The target is phosphinothricin N-acetyltransferase.

Target sequence: MKILLSPMEKGDARQIMDIFNYYIENSFAAYPEHALPDDFFDMLLILSSGYPTVAARTEDGVVTGFGLLRPYNPLPAFFKTAEITYFLKPGFTGQGIGKAILDYLLDMGKEKGINAVLANVSSLNEESIAFHLKNGFSECGRFREVGQKKGQVFDVIYFQRLL

Starting minibinder sequence: GDEEIDKVIEKIVDIVENFDDKEEIYFKSKKIFRKFAKESDVETKVKFLSRLFKKYEKKVEENEGKDEKFFERFFEVIQFLVQIFWDEYILKN

Co-folded model of the target and the binder:
Amino acid sequence: MKILLSPMEKGDARQIMDIFNYYIENSFAAYPEHALPDDFFDMLLILSSGYPTVAARTEDGVVTGFGLLRPYNPLPAFFKTAEITYFLKPGFTGQGIGKAILDYLLDMGKEKGINAVLANVSSLNEESIAFHLKNGFSECGRFREVGQKKGQVFDVIYFQRLL
Amino acid sequence: GDEEIDKVIEKIVDIVENFDDKEEIYFKSKKIFRKFAKESDVETKVKFLSRLFKKYEKKVEENEGKDEKFFERFFEVIQFLVQIFWDEYILKN
Repeated sequence: MKILLSPMEKGDARQIMDIFNYYIENSFAAYPEHALPDDFFDMLLILSSGYPTVAARTEDGVVTGFGLLRPYNPLPAFFKTAEITYFLKPGFTGQGIGKAILDYLLDMGKEKGINAVLANVSSLNEESIAFHLKNGFSECGRFREVGQKKGQVFDVIYFQRLL
Repeated sequence: GDEEIDKVIEKIVDIVENFDDKEEIYFKSKKIFRKFAKESDVETKVKFLSRLFKKYEKKVEENEGKDEKFFERFFEVIQFLVQIFWDEYILKN
């Protein structure tokens, strides 16, 4: 199965929001407890404006994952620091797509002058923790028991990769 | 409803039109947005931000090439408010 990487587009809205809302409703990989409206896709594009975005698509147009960089903080002192957000369509994990998305975003971020990338990960998301450690991120902060979702308390872990 | 959304949008537009200092624009816009957001559900917040962005797009289309600094400030305020929405109501709420 061939996977093509290119920037997120308005035509991806339904498929990307289906992916994001799946994790919102069924996991600790995203923090909201309830699905977001479809118009939220516009917010993803606005938030990441001036920063790299990516959708990973099959040749027949199935979005298998997406990701984006976004500002860590809008003040000029923090211009070269970005946060990363990415998710894979259920059933497409473990096939190298996550690494492809990550590599694409980090390469494009470096070209735009980004020096540091931060990832925010729930302590209950063991797969994401392992993935970031495997891919050159280091834990740079851990906020114990600051999150709660579906009655479960969790830590918020920050991973960092310098570019 | 829609009338309240439109009134808040007009306040944001007025701020961008009448001030040049970016930090002042951000401070005033953030204050207005937070007051609105405190009494709004997520769907209404998304609707507000979407309509604000559509207002920006319409102004760009009608005045393409005119006063680029105004349009830069307007978009930057929208992006800033979306980031506040993301940080305060999506990630940390």

All structures and outcomes here are computed predictions, and none has been confirmed by experiment.

Round 1 examines F75→L and I78→L, and the prediction is essentially unchanged binding. In binder helix 4, L78 rests on target I46 as isoleucine did, while the smaller L75 only grazes target S49. Binder S50 gains a hydrogen bond to target D42 and binder D87 loses its salt bridge to target R70, so gains and losses may offset each other. The starting design remains the parent sequence, the best design so far on which each round builds.

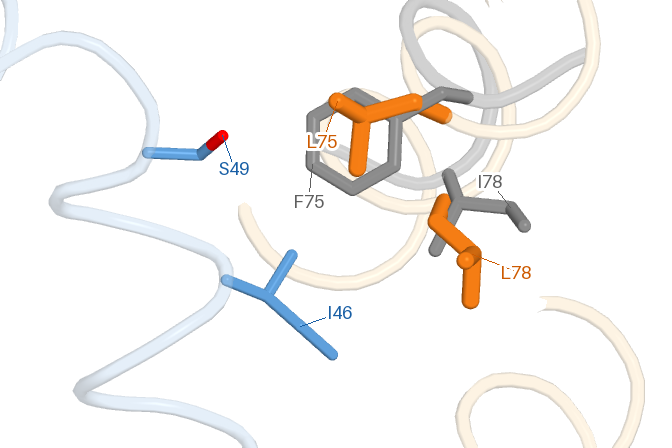
F75→L and I78→L beside target I46 and S49, with old side chains gray, new ones orange and target residues blue. Throughout, dashed lines are the polar contacts of just the one model drawn; some don't hold up in repeat predictions, and the text doesn't count them.

With F75→P and W86→Y applied in round 2, predicted binding is reduced. In helix 4, W86 lies against target F20, F40, L44, L47, R70 and T85, and the smaller tyrosine keeps only F20, L47 and R70. P75 loses target S49 and may also strain the helix. Either edit could be responsible, and neither is kept.

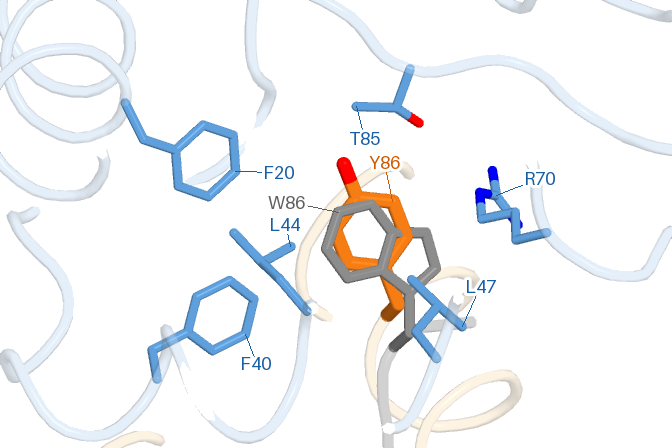
W86→Y among target F20, F40, L44, L47, R70 and T85.

Round 3 assesses F53→H and K92→P; the binder is predicted to outperform the parent sequence. H53 in helix 3 preserves the packing on target I46. In the C-terminal loop, P92 meets target R70, where lysine had no stable partner, and nearby binder I90 gains a backbone hydrogen bond with target Y31. Proline may steady the loop while removing a positive charge near the arginine. Both edits carry forward.

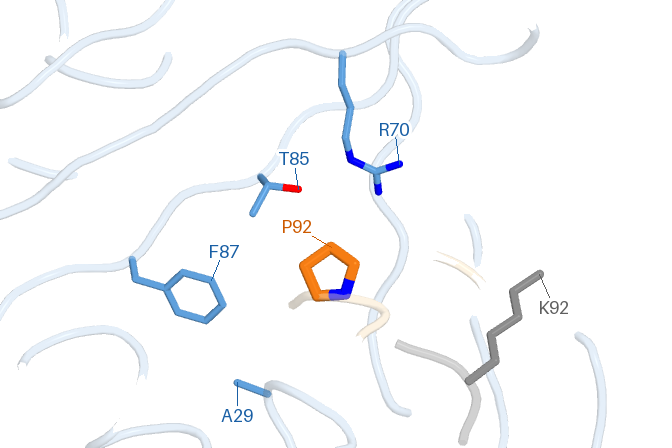
K92→P near target A29, R70, T85 and F87, with the old binder overlaid on the new pose.

Round 4 tests H53→Y and V82→E, and the prediction is much weaker binding. Y53 still contacts target I46. V82 in helix 4 sits against target M43, I46 and L47, and glutamate loses L47 while bringing a charge into this hydrophobic patch. The cost of burying that charge is the likelier explanation, and both edits are dropped.

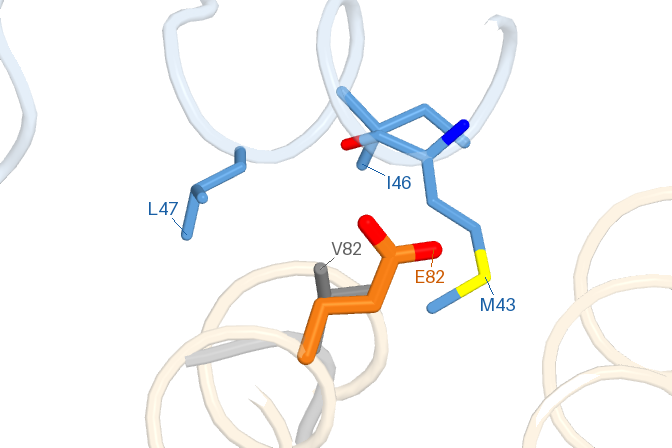
V82→E against target M43, I46 and L47.

With Y26→F and Q83→D in round 5, binding is expected to fall. F26 in helix 2 loses the tyrosine's contacts with target P74 and L75. In helix 4, D83 forms a salt bridge with target R70 but gives up glutamine's packing on L47 and P71 and its hydrogen bonds to the P71 and Y72 backbone. The charge pair apparently cannot repay these losses, and the parent sequence stands.

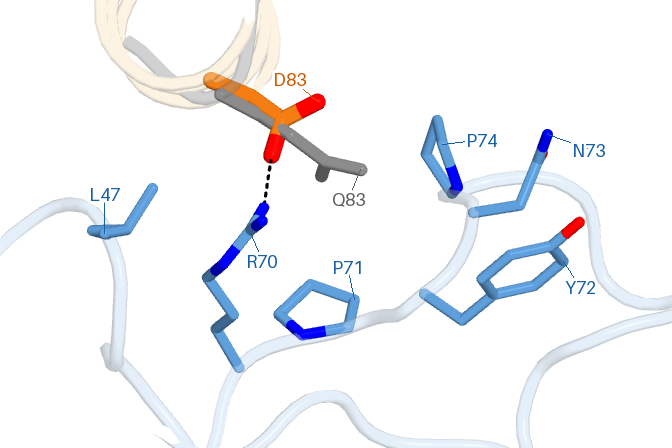
Q83→D beside target L47 and R70 through P74.

Round 6 assesses Q79→M and N93→K; the modelled binder underperforms the parent sequence. Q79 in helix 4 hydrogen bonds to the backbone of target I46, L47 and S49, which a methionine side chain cannot do. Terminal residue 93 makes only glancing contacts before and after, so the lost bonds are the more plausible cause. Neither edit is retained.

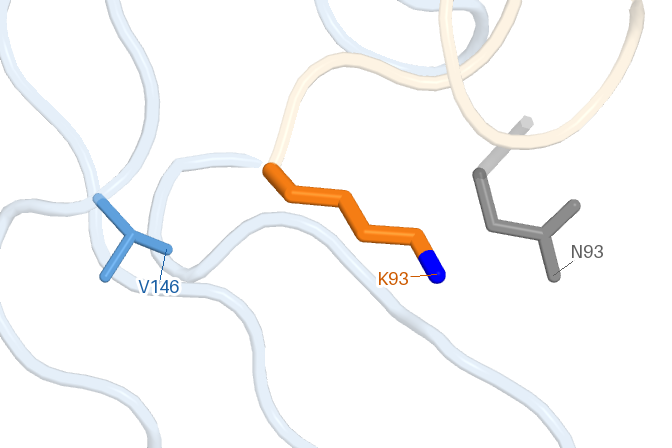
N93→K near target V146, with the old binder overlaid on the new pose.

Round 7 examines Q83→W and L91→E, and the prediction is enhanced binding. W83 keeps the packing on target L47 and P71 and the hydrogen bond to the P71 backbone, and its broad ring also covers Y72, N73 and P74. In the terminal loop, E91 stays on target Y31 and bridges to R70, while binder D87 loses that pairing. These gains seem to outweigh the proximity of E91 to the like-charged target E83. Both edits join the parent sequence.

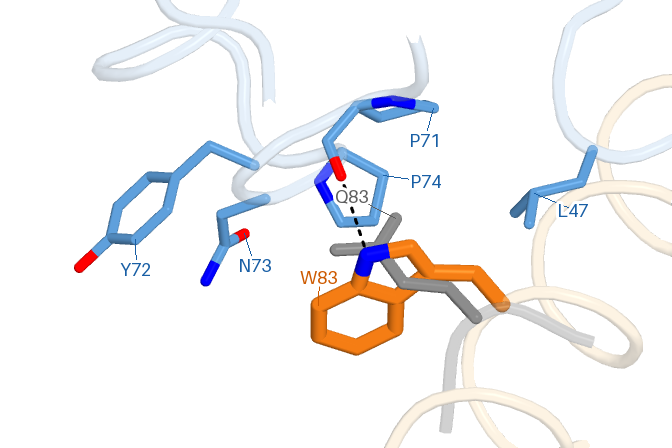
Q83→W beside target L47 and P71 through P74.

With Q79→W and V82→E applied in round 8, predicted binding is sharply reduced. W79 adds packing on target L47, P71 and P74 but loses the hydrogen bonds to I46 and S49. E82 again parts from target L47. Both large losses so far share V82→E, which suggests that this patch rejects a charge, although the edit is never tested alone. The pair is discarded.

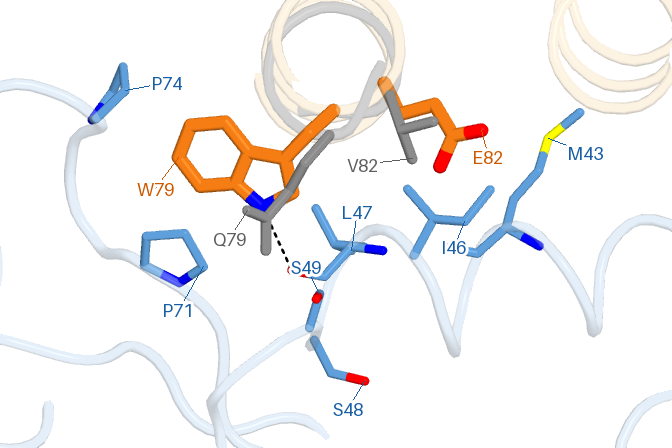
Q79→W and V82→E near target M43, I46, L47, S49, P71 and P74.

Round 9 assesses W83→T and E91→V; the binder is predicted to fall short of the parent sequence. The short T83 no longer spans target P71 through P74, and V91 loses the salt bridge to R70 and only brushes Y31. Binder D87 pairs with target R70 again, apparently without making up the difference. W83 and E91 stay.

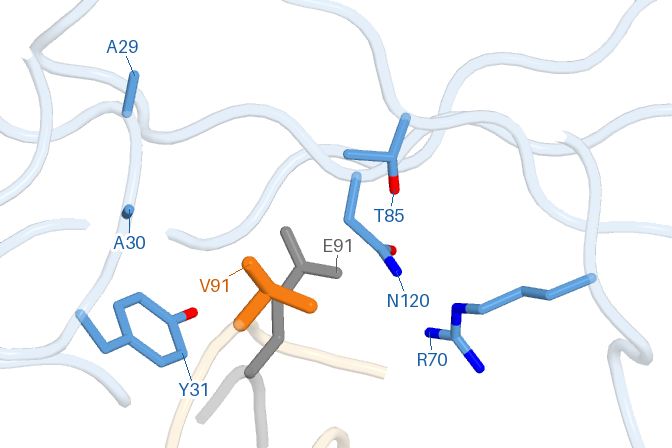
E91→V near target Y31, R70 and N120.

Round 10 tests V46→I and S50→R in helix 3, and the prediction is stronger binding. Binder I46 touches target P37, D39 and F40, just as valine did. Whereas S50 scarcely reached target M43, R50 lies along target D39 and D42 and forms salt bridges with them. Matching this acidic patch probably supplies the gain, though the edits are not separated. Both carry forward.

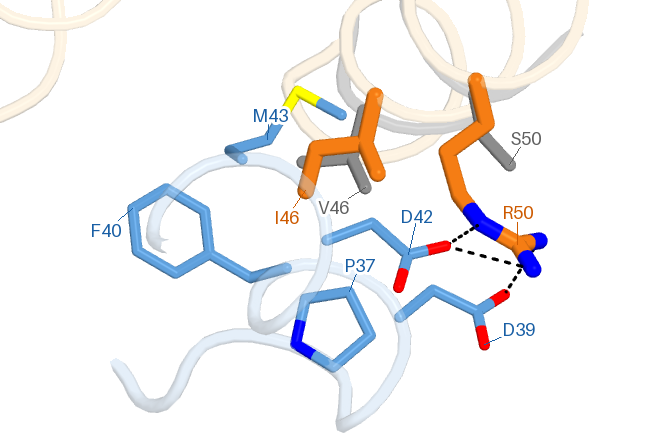
V46→I and S50→R facing target P37, D39, F40, D42 and M43.

With E76→D and Q79→R in round 11, binding is expected to weaken. Position 76 in helix 4 has no lasting target contact in either form. R79 packs against target I46 and L47 but no longer bonds to their backbone, retaining only the hydrogen bond to S49. Arginine may be too long to reproduce glutamine's geometry. The parent sequence is unchanged.

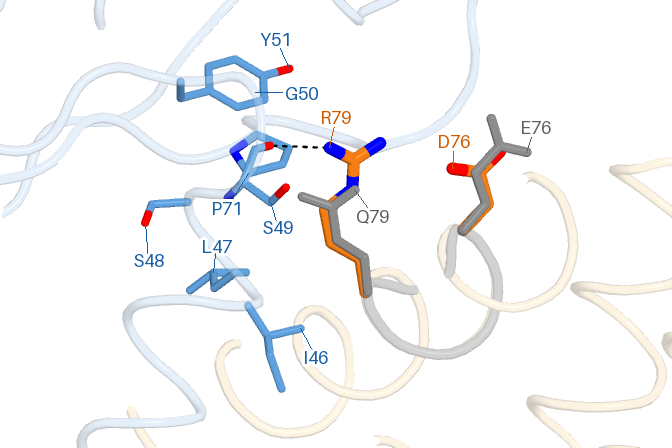
Q79→R and E76→D with target I46 through Y51 and P71.

Round 12 assesses Q79→R with F80→A; the binder again underperforms the parent sequence in prediction. R79 loses the same hydrogen bonds, while A80 in helix 4 still touches target P74 despite lacking the ring. The repeated decline points toward the shared arginine, and neither edit is kept.

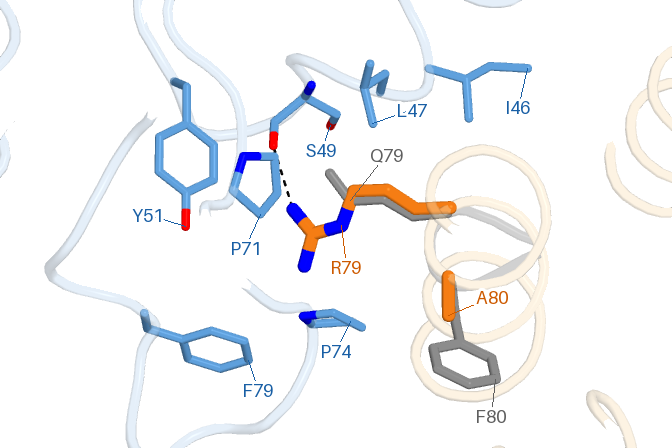
Q79→R and F80→A near target I46, L47, S49 and P74.

Round 13 examines F19→N and E76→D, and the prediction is no appreciable change in binding. Neither loop position 19 nor helix position 76 engages the target before or after. The apparent neutrality of E76→D further implicates Q79→R in round 11. The parent sequence is retained.

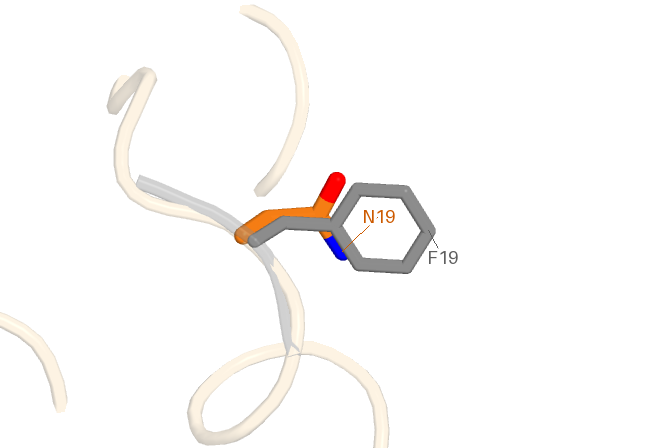
F19→N, with no target residue close enough to be drawn.

With K7→E and V42→I applied in round 14, predicted binding is about maintained. The charge reversal in helix 1 involves no steady target contact, and position 42 in helix 3 only skims target L36 with either side chain. Both sites seem peripheral, and the edits are not adopted.

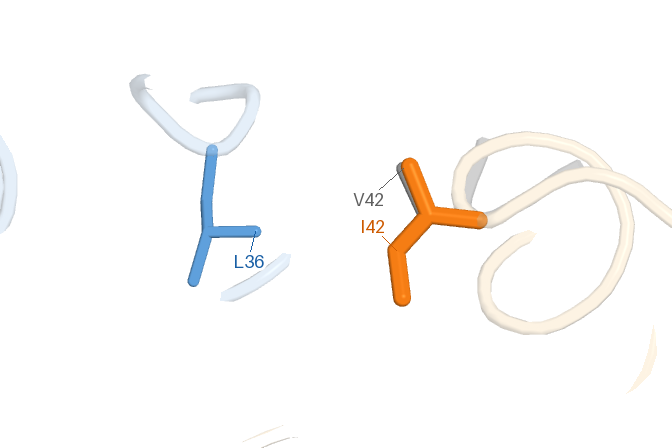
V42→I beside target L36.

Round 15 assesses F75→K and Q79→L; the modelled binder trails the parent sequence. L79 reaches target L47 and P71, but its nonpolar side chain cannot supply glutamine's hydrogen bonds. K75 largely withdraws from target S49, and binder I78 loses target I46, suggesting a looser fit along this part of helix 4. Both edits are dropped.

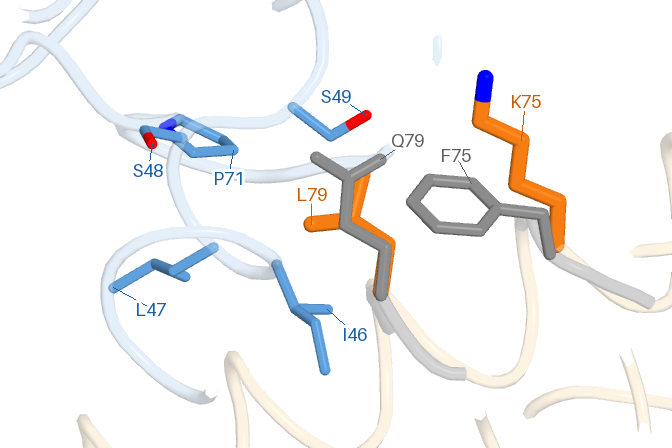
Q79→L and F75→K near target I46 through S49 and P71.

Round 16 tests F75→S and Q79→T, and the prediction is reduced binding. S75 loses target S49, T79 makes only faint contact with I46, L47 and S49, and binder I78 again leaves target I46. Threonine can donate a hydrogen bond but appears too short to do so here. The parent sequence stands.

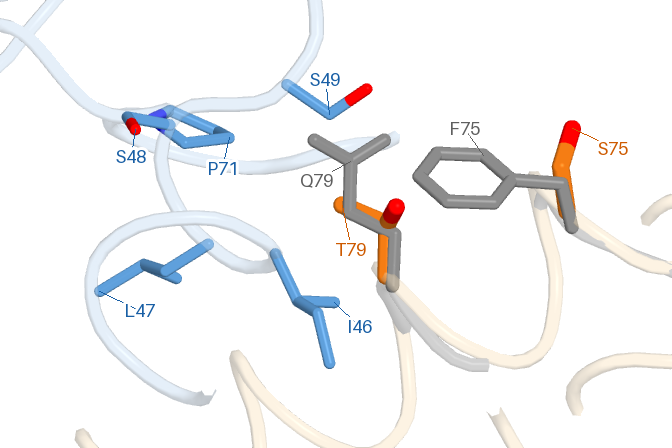
Q79→T and F75→S near target I46 through S49 and P71.

With Q79→M and E91→T in round 17, computed binding declines. M79 keeps the packing on target I46 without the backbone hydrogen bonds. T91 likewise stays on target Y31 but loses glutamate's salt bridge to R70 and hydrogen bond to N120. Packing alone seems a poor substitute for these polar contacts, and neither edit is retained.

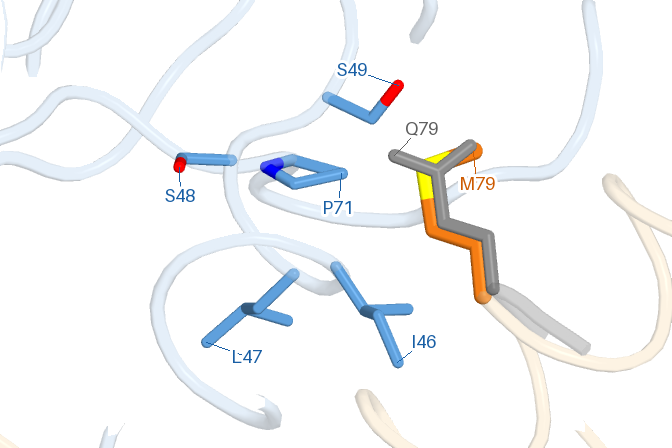
Q79→M beside target I46 through S49 and P71.

Round 18 assesses F75→I and F80→W; the binder is predicted to perform far below the parent sequence. I75 loses target S49, while W80 rests on target P74 as phenylalanine did. Binder I46 and F85 also lose target D39 and M43, respectively. A β-branched residue or a bulkier ring might shift helix 4, but the contacts do not explain the size of the drop. Both edits are discarded.

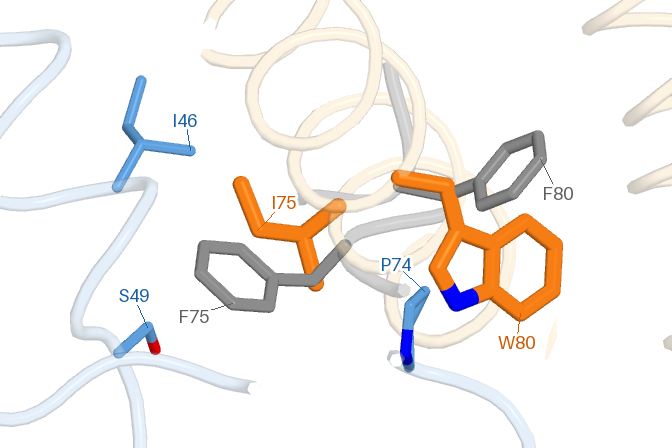
F80→W and F75→I with target I46, S49 and P74.

The best design is that of round 10, which is predicted to bind far better than the start and has a confidently modelled interface. It carries V46→I, S50→R, F53→H, Q83→W, L91→E and K92→P.

Final sequence: GDEEIDKVIEKIVDIVENFDDKEEIYFKSKKIFRKFAKESDVETKIKFLRRLHKKYEKKVEENEGKDEKFFERFFEVIQFLVWIFWDEYIEPN

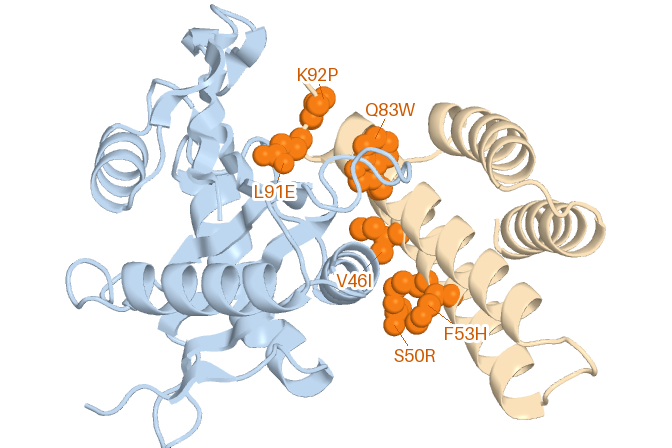
The final complex, with the target pale blue, the binder pale orange and side chains that differ from the start as orange spheres.

The predictions favor a hydrophobic binder face over target F40, M43, L44, I46 and L47, built from I78, V82, F85, W86 and I90 in helix 4 and supported by I46, L49 and H53 in helix 3. Around it they favor glutamine at 79 to hydrogen bond with the target backbone, tryptophan at 83 to cover target P71 through P74, arginine at 50 for target D39 and D42, and glutamate at 91 for target R70 and N120. Phenylalanine suits 75 and 80, although leucine is tolerated at 75, and proline is compatible with 92.

Because the edits come in pairs, these individual preferences remain inferences. The predictions argue against a negative charge at 82, small side chains at 83, the combination of I75 with W80, and probably a smaller ring at 86. Most consistently they disfavor replacing Q79, since every design that does so has weaker predicted binding than its parent sequence.